Nanobody variants against an Inovirus Gp2 family protein

The nanobody covers a patch of its target, a bacterial Inovirus Gp2 family protein, where a loop leads into a beta strand with a helix alongside. The surface mixes nonpolar side chains with polar and charged ones. All structures and changes in binding described here come from computer predictions, not from experiments.

Target sequence: MYTESNVKLSCNALWQKCVLATLYRAAATHPEIKLLQFKLIPGQGINKAIPSLMADFTGELHRLISEYLQCKRRKDQSVEPTPLYYLWSREAVANDTTPYLMVLLLNNDVWCKSREVVVLRNLIEQAWGKVLGEDNSITHLVVYPEVLSLVFDAANTYNAEPGVLEQTARAYIESHATIERHLGCSDF

Starting nanobody: DVQLVESGGGLVQPGGSLRLSCAASGFTFSDYFMGWFRQAPGKEREFIGSILPVTNVTFYAVSEKGRFTISRDNSKNTLYLQMNSLRPEDTAVYYCAASKDLFFSGNVYWGQGTLVTVSS

Computed backbone of the complex, before any changes:
Amino acid sequence: MYTESNVKLSCNALWQKCVLATLYRAAATHPEIKLLQFKLIPGQGINKAIPSLMADFTGELHRLISEYLQCKRRKDQSVEPTPLYYLWSREAVANDTTPYLMVLLLNNDVWCKSREVVVLRNLIEQAWGKVLGEDNSITHLVVYPEVLSLVFDAANTYNAEPGVLEQTARAYIESHATIERHLGCSDF
Amino acid sequence: DVQLVESGGGLVQPGGSLRLSCAASGFTFSDYFMGWFRQAPGKEREFIGSILPVTNVTFYAVSEKGRFTISRDNSKNTLYLQMNSLRPEDTAVYYCAASKDLFFSGNVYWGQGTLVTVSS
């Protein structure tokens, strides 16, 4: 109990701060947020060879998203480039098949249509394939949950109901609190 | 042991409203994310929306914004779905679900479903 309580309190406090900061930054940037969750499976041997795997993945994904949006833009520049907002975690005791659990915090105005979601999934797979050193799509190494994404109105929720972001962060953390994890979130 | 029992389904005309209920037992209701899903004939199960364990914070599938409202009453261990402005394409079996995970990954408890038919 002491060890589990101590680890849980420490992990939750750091993780809660990380999650909250990411949610607040995304809410300040995007009026409506899409939370998109997926798992990244590293495959045999890759985990040992690439210590900065998630930094490389998030950097490549951000590059691909930025290129796509730039090509898609129809008229004058109306929106400044934005950072990629993300959270990830992985069980601390892991092997080659232990996934990285990944959540993106996206501008729903951009990614709300089914066609755009398909493109986004392809970009995720391309980024993961590149980081793993694979030439082809790695569809089987990217796994999506029953609920692919959740959407909420950050502007109304943030301003109208104080603590909603904190409650969402706590709920997310508590859903993953039973096992010690390595954690990451978007940096500014 | 764990049971989720949906009720309130039936036949309704286009433009009508319907309120579904889900009675939960066998677990601590206030500790679970609760959600509504539906499955139309010949189609895959579709997420409608969910609600956090102890608050009124809700998440909806993008296309359902404004017509459907999810609520919970932790004192009655009951989840609700209020559906307004119903259309024939809303015809489906509606399922209640419970999970410890915000995205309903891993172990999910499912109800038996209640049929909603929207037709003239």

Residues are numbered sequentially along each chain, not by an antibody scheme. At the start, the nanobody's framework meets the target's loop and strand through Phe37, Arg45 and Phe47. CDR1 and CDR2 lie against the helix, with CDR2 also reaching the strand, while CDR3 contributes Leu102, Phe103 and Phe104. Each variant is made from the best design so far and compared with it.

1. Phe59 to Tyr, Phe103 to His and Phe104 to Gly together give a far poorer predicted binder. Beforehand, Phe59 in CDR2 rests on target Leu150 and Phe152, Phe103 sits among target Leu35, Gln37, Pro145 and Leu150, and Phe104 covers target Val147. The variant cannot be placed reliably. Lost nonpolar packing in CDR3 is a plausible cause, but the edits are not separated here.

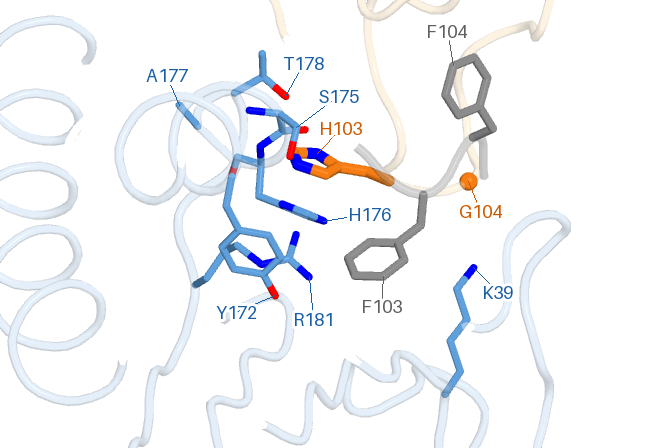
Phe103 to His and Phe104 to Gly, overlaid on the earlier pose near target Lys39, Tyr172 and His176, with old side chains gray, new ones orange and target residues blue. Throughout, dashed lines are the polar contacts of just the one model drawn; the discussion ignores those that don't recur across predictions.

2. With Phe104 to Trp alone, the nanobody is predicted to bind worse. The phenyl ring lay against Val147 in the target's loop, and the variant has no dependable pose. The larger indole may fit that spot poorly, so aromatic character alone seems insufficient.

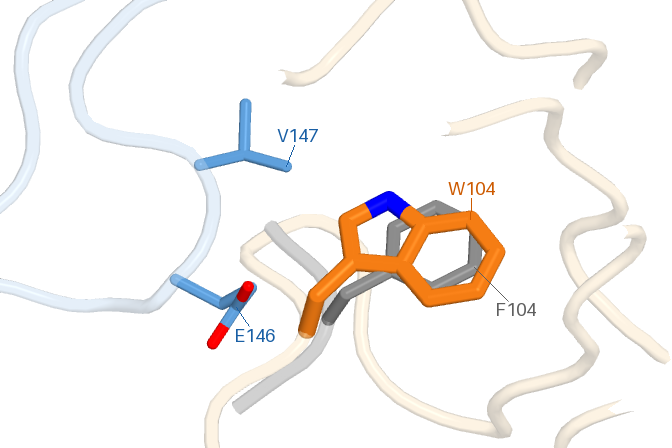
Phe104 to Trp, overlaid on the earlier pose beside target Glu146 and Val147.

3. Ser50 to Val, Lys100 to His and Phe103 to Asn yield a variant predicted to bind far worse. Ser50 in CDR2 only grazes target Leu150, as Lys100 in CDR3 does target Ser175. Phe103 has much more packing to lose, which casts suspicion on the small, polar Asn, though there is no trustworthy complex to confirm this.

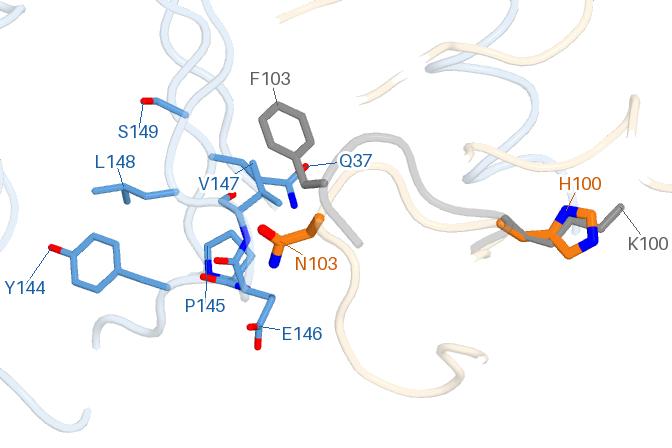
Phe103 to Asn and Lys100 to His, superimposed on the earlier pose near target Gln37 and Tyr144 through Ser149.

4. Phe104 to Arg makes a much poorer predicted binder. A flexible, charged side chain replaces the ring on target Val147, and the nanobody's placement becomes uncertain. A valine offers nothing to pair with that charge, which may account for the loss.

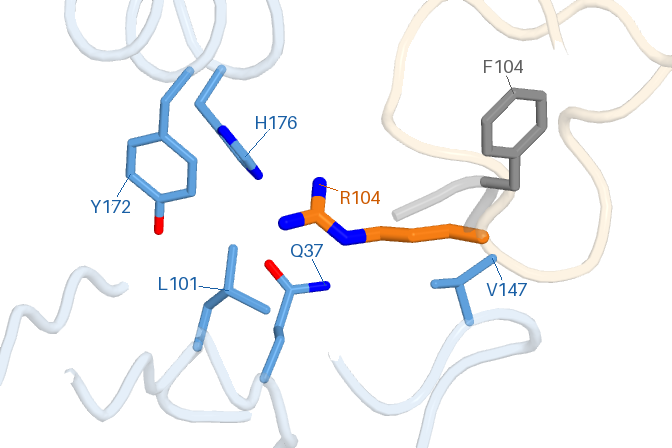
Phe104 to Arg, laid onto the earlier pose with target Gln37, Val147, Tyr172 and His176.

5. The Phe103 to Leu variant is predicted to bind far worse. Phe103 fits between target Leu35, Gln37, Pro145 and Leu150 while its backbone hydrogen-bonds to that of target Val147. With Leu, no convincing arrangement emerges. Since Leu is also hydrophobic, the site probably needs the size or flatness of the ring.

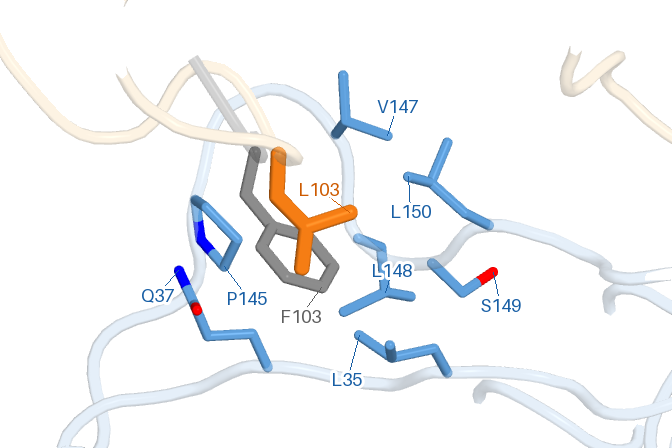
Phe103 to Leu among target Leu35, Gln37, Pro145 and Leu150.

6. Phe33 to Tyr, Phe59 to Ser and Ser105 to Thr leave predicted binding about the same, and are not kept. In CDR1, Tyr33 still rests on target Ala171 and adds a hydrogen bond to its backbone. Ser59 stays against target Leu150 and Phe152 and bonds to the backbone of target Val151, while Thr105, like Ser, only brushes the target. Phe103 loses its backbone bond to target Val147, so gains and losses may cancel.

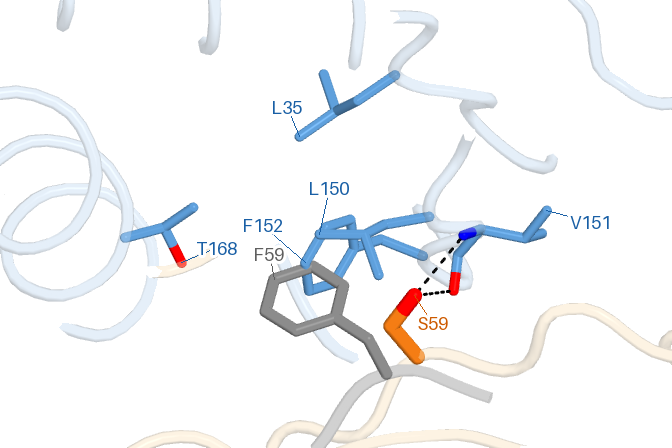
Phe59 to Ser beside target Leu150, Val151 and Phe152.

7. Phe103 to Tyr produces a far poorer predicted binder. The only addition is a hydroxyl, yet the well-defined packing on target Leu35 and Leu150 gives way to an uncertain pose. The site may lack either room for that group or a suitable hydrogen-bond partner.

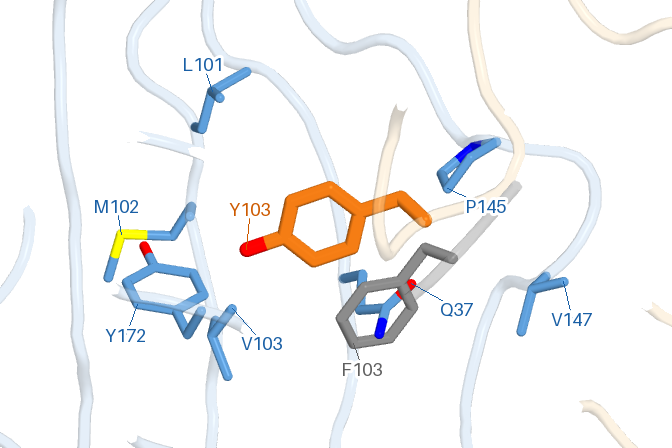
Phe103 to Tyr with target Gln37, Leu101, Val103 and Tyr172.

8. After Phe104 to Val, the design is predicted to bind much worse. The ring that touched target Val147 is gone, and no reliable contacts can be read for its replacement. Val is nonpolar, but its short, beta-branched shape may suit this part of CDR3 badly.

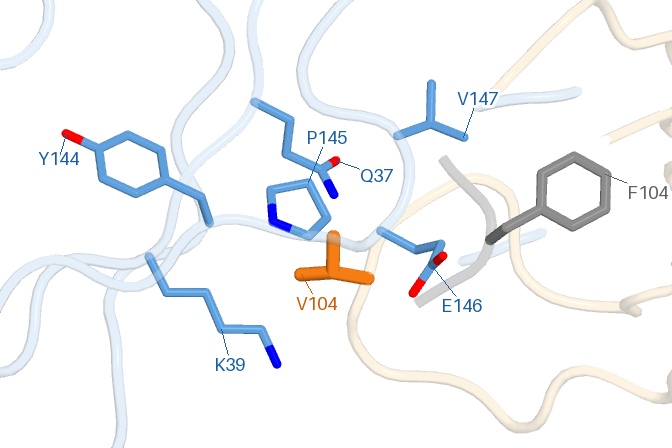
Phe104 to Val, overlaid on the earlier pose near target Tyr144 through Val147.

9. Val54 to Arg gives a better predicted binder. Val54 in CDR2 has no consistent contact with the target, whereas Arg reaches target Glu174 and forms a salt bridge. Its length and positive charge appear to put an idle position to use. This becomes the best design so far.

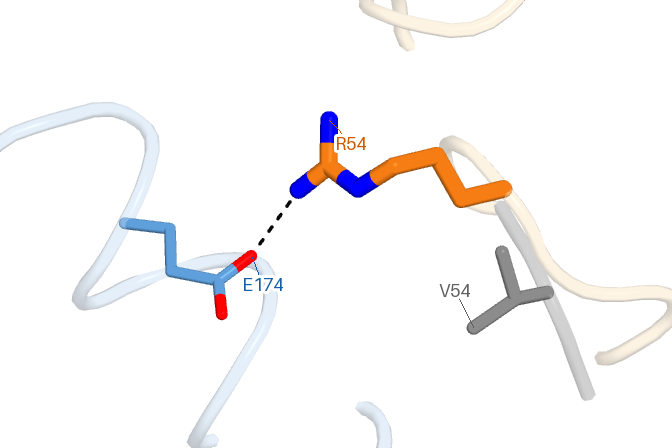
Val54 to Arg with target Glu174.

10. Phe103 to Tyr, now with Arg54 present, is again predicted to bind far worse. Here Phe103 contacts target Val147 and Ser149 as well as its earlier partners, and the Tyr variant once more has no settled placement. A salt bridge elsewhere apparently cannot make up for a hydroxyl at this site.

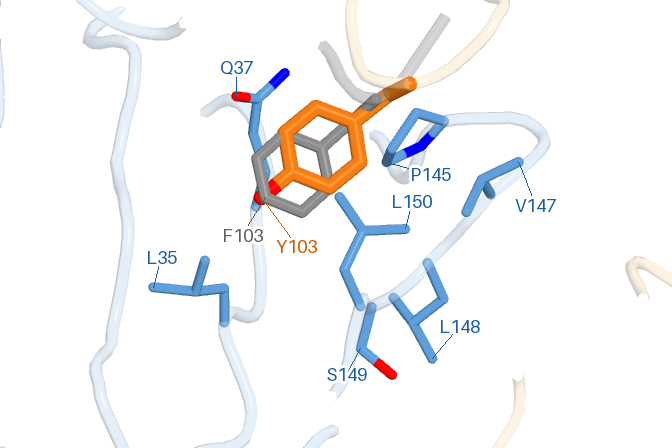
Phe103 to Tyr among target Leu35, Gln37, Val147, Ser149 and Leu150.

11. With Phe59 to Tyr on its own, the nanobody is predicted to bind better. The ring keeps its place on target Leu150 and Phe152, and Tyr also touches target Val151 and hydrogen-bonds to its backbone. Here the strand seems to offer a hydroxyl the partner it needs. Elsewhere, binder Leu52 gains contact with target Gln167, and binder Val62 with target Val151. Tyr59 is carried forward with Arg54, and the result points to the CDR3 edits as the trouble in the first variant.

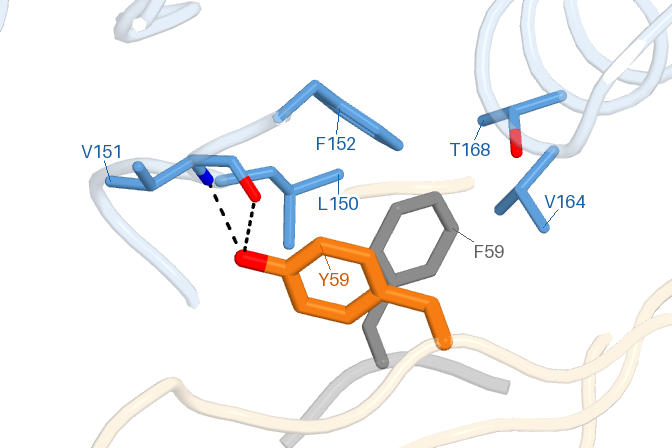
Phe59 to Tyr against target Leu150, Val151 and Phe152.

12. Combining Tyr59 to Lys, Lys100 to Leu and Asp101 to Leu makes a far poorer predicted binder. The edits remove the ring on the target strand and the CDR3 carboxylate that hydrogen-bonds to target Gln37 and His176. Lys100 bonds to target Ser175 through its own backbone, which Leu could in principle also do. Without a credible pose, the blame cannot be apportioned.

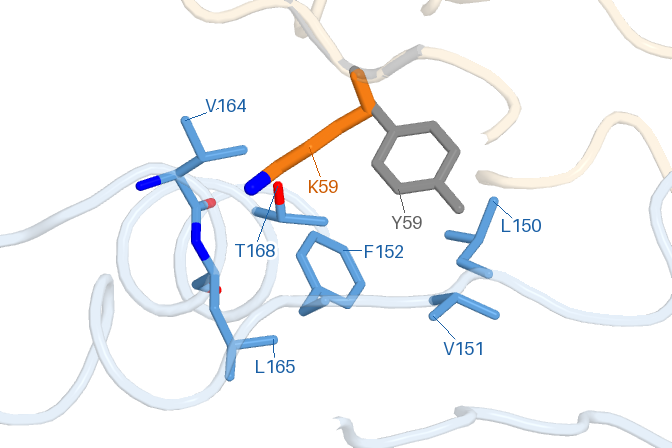
Tyr59 to Lys, superimposed on the earlier pose near target Leu150, Val151, Phe152 and Thr168.

13. Ser105 to Asn is predicted to bind worse. In CDR3, Asn keeps the contact Ser had with target Pro145 and adds a hydrogen bond to target Gln37, but binder Phe103 loses its packing against target Val147. The new bond may be worth less than the neighboring fit it disturbs.

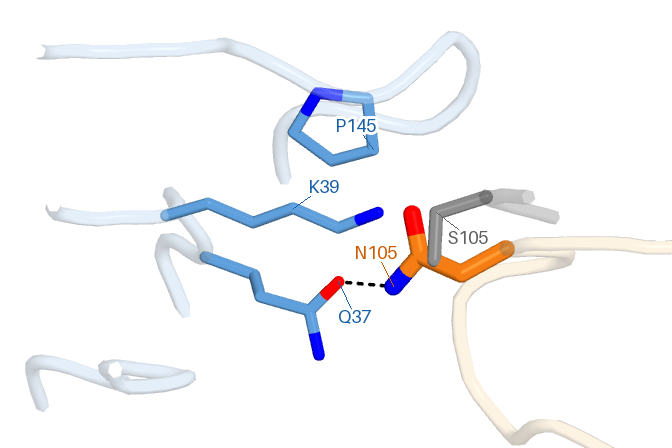
Ser105 to Asn beside target Gln37, Lys39 and Pro145.

14. Val57 to Tyr results in a poorer predicted binder. Val57 in CDR2 leans on Gln167 of the target helix, and Tyr retains that contact while adding target Val164. The contacts do not explain the decline.

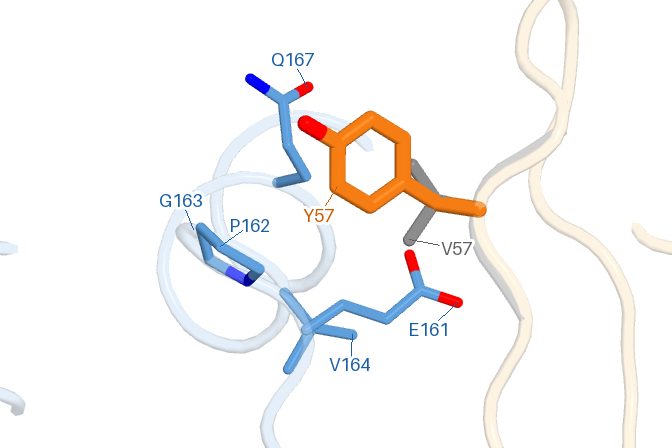
Val57 to Tyr near target Glu161 through Val164 and Gln167.

15. A variant carrying Thr58 to Lys, Tyr59 to His and Phe104 to Leu is predicted to bind better, and becomes the best design so far. His59 stays on target Leu150 and Phe152 but trades the bond to target Val151 for packing and a hydrogen bond with target Thr168. Lys58, like Thr before it, only skims the target. Leu104 makes no lasting contact, whereas Phe touched target Val147 and shared a backbone bond with target Glu146. The pose also shifts: binder Tyr60 pairs backbone to backbone with target Val151, Thr55 meets target Gln167, and the Leu102 backbone bonds to target Ser175. In exchange, binder Phe33, Phe37 and Val62 lose their contacts with target Ser175, Glu146 and Val151, respectively. The gain may come from this reseating, and no single edit can be credited.

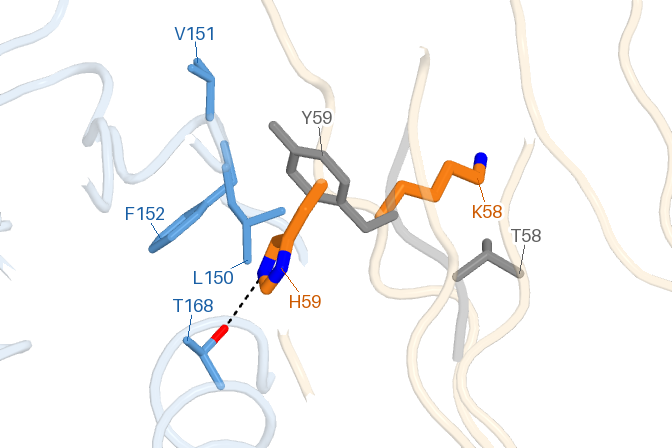
Tyr59 to His and Thr58 to Lys with target Leu150, Val151, Phe152 and Thr168.

16. Leu52 to Tyr gives a poorer predicted binder. Leu52 in CDR2 lies on target Gln167 and Ala171, while Tyr instead contacts and hydrogen-bonds to target Thr168. Binder His59 loses its hold on that threonine, and Leu102 its bond to target Ser175. New contacts from binder Phe37, Asn56 and Val57 apparently do not compensate. The bulkier Tyr may be competing with His59 for one partner.

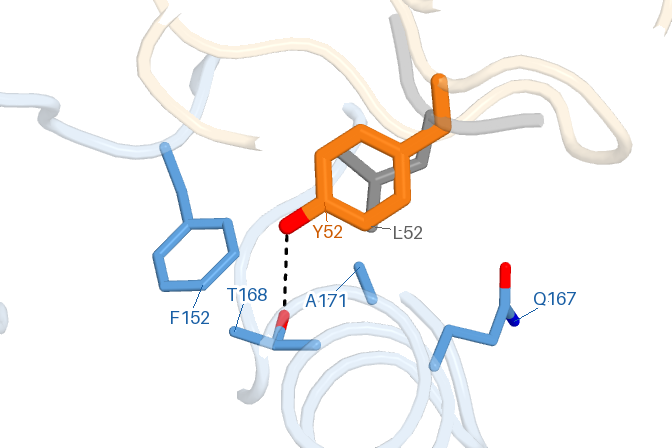
Leu52 to Tyr near target Phe152, Gln167, Thr168 and Ala171.

The best design overall is variant 15, which is predicted to bind far better than the start. Its net edits are Val54 to Arg, Thr58 to Lys, Phe59 to His and Phe104 to Leu.

Final nanobody: DVQLVESGGGLVQPGGSLRLSCAASGFTFSDYFMGWFRQAPGKEREFIGSILPRTNVKHYAVSEKGRFTISRDNSKNTLYLQMNSLRPEDTAVYYCAASKDLFLSGNVYWGQGTLVTVSS

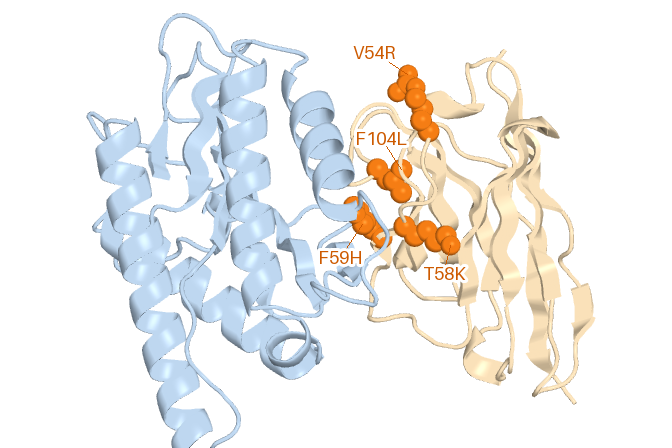
The final complex, with the target pale blue, the nanobody pale orange and the side chains that differ from the start as orange spheres.

The predictions favor a nonpolar core around target Leu150, supplied by binder Phe47, Leu102 and especially Phe103, where even Leu or Tyr costs a great deal. At binder position 59 they favor a ring that can also hydrogen-bond: Tyr helps alone and His appears in the best design, although Ser is tolerated in one combination. Position 104 accepts Phe, or Leu with its accompanying edits, and need not touch the target, but Trp, Arg and Val are disfavored.

Along the target helix, the predictions prefer binder Leu52 and Val57 to Tyr at either position. At the edges, binder Arg45 and Lys65 pair with target Glu146 and Asp153, though neither was varied. Arg is favored over Val at position 54, with a caveat: in the final model it lies near the like-charged target Arg170, without its earlier salt bridge. Finally, the predictions argue against adding a hydrogen bond at the expense of a neighbor's contacts, as Asn105 and Tyr52 do.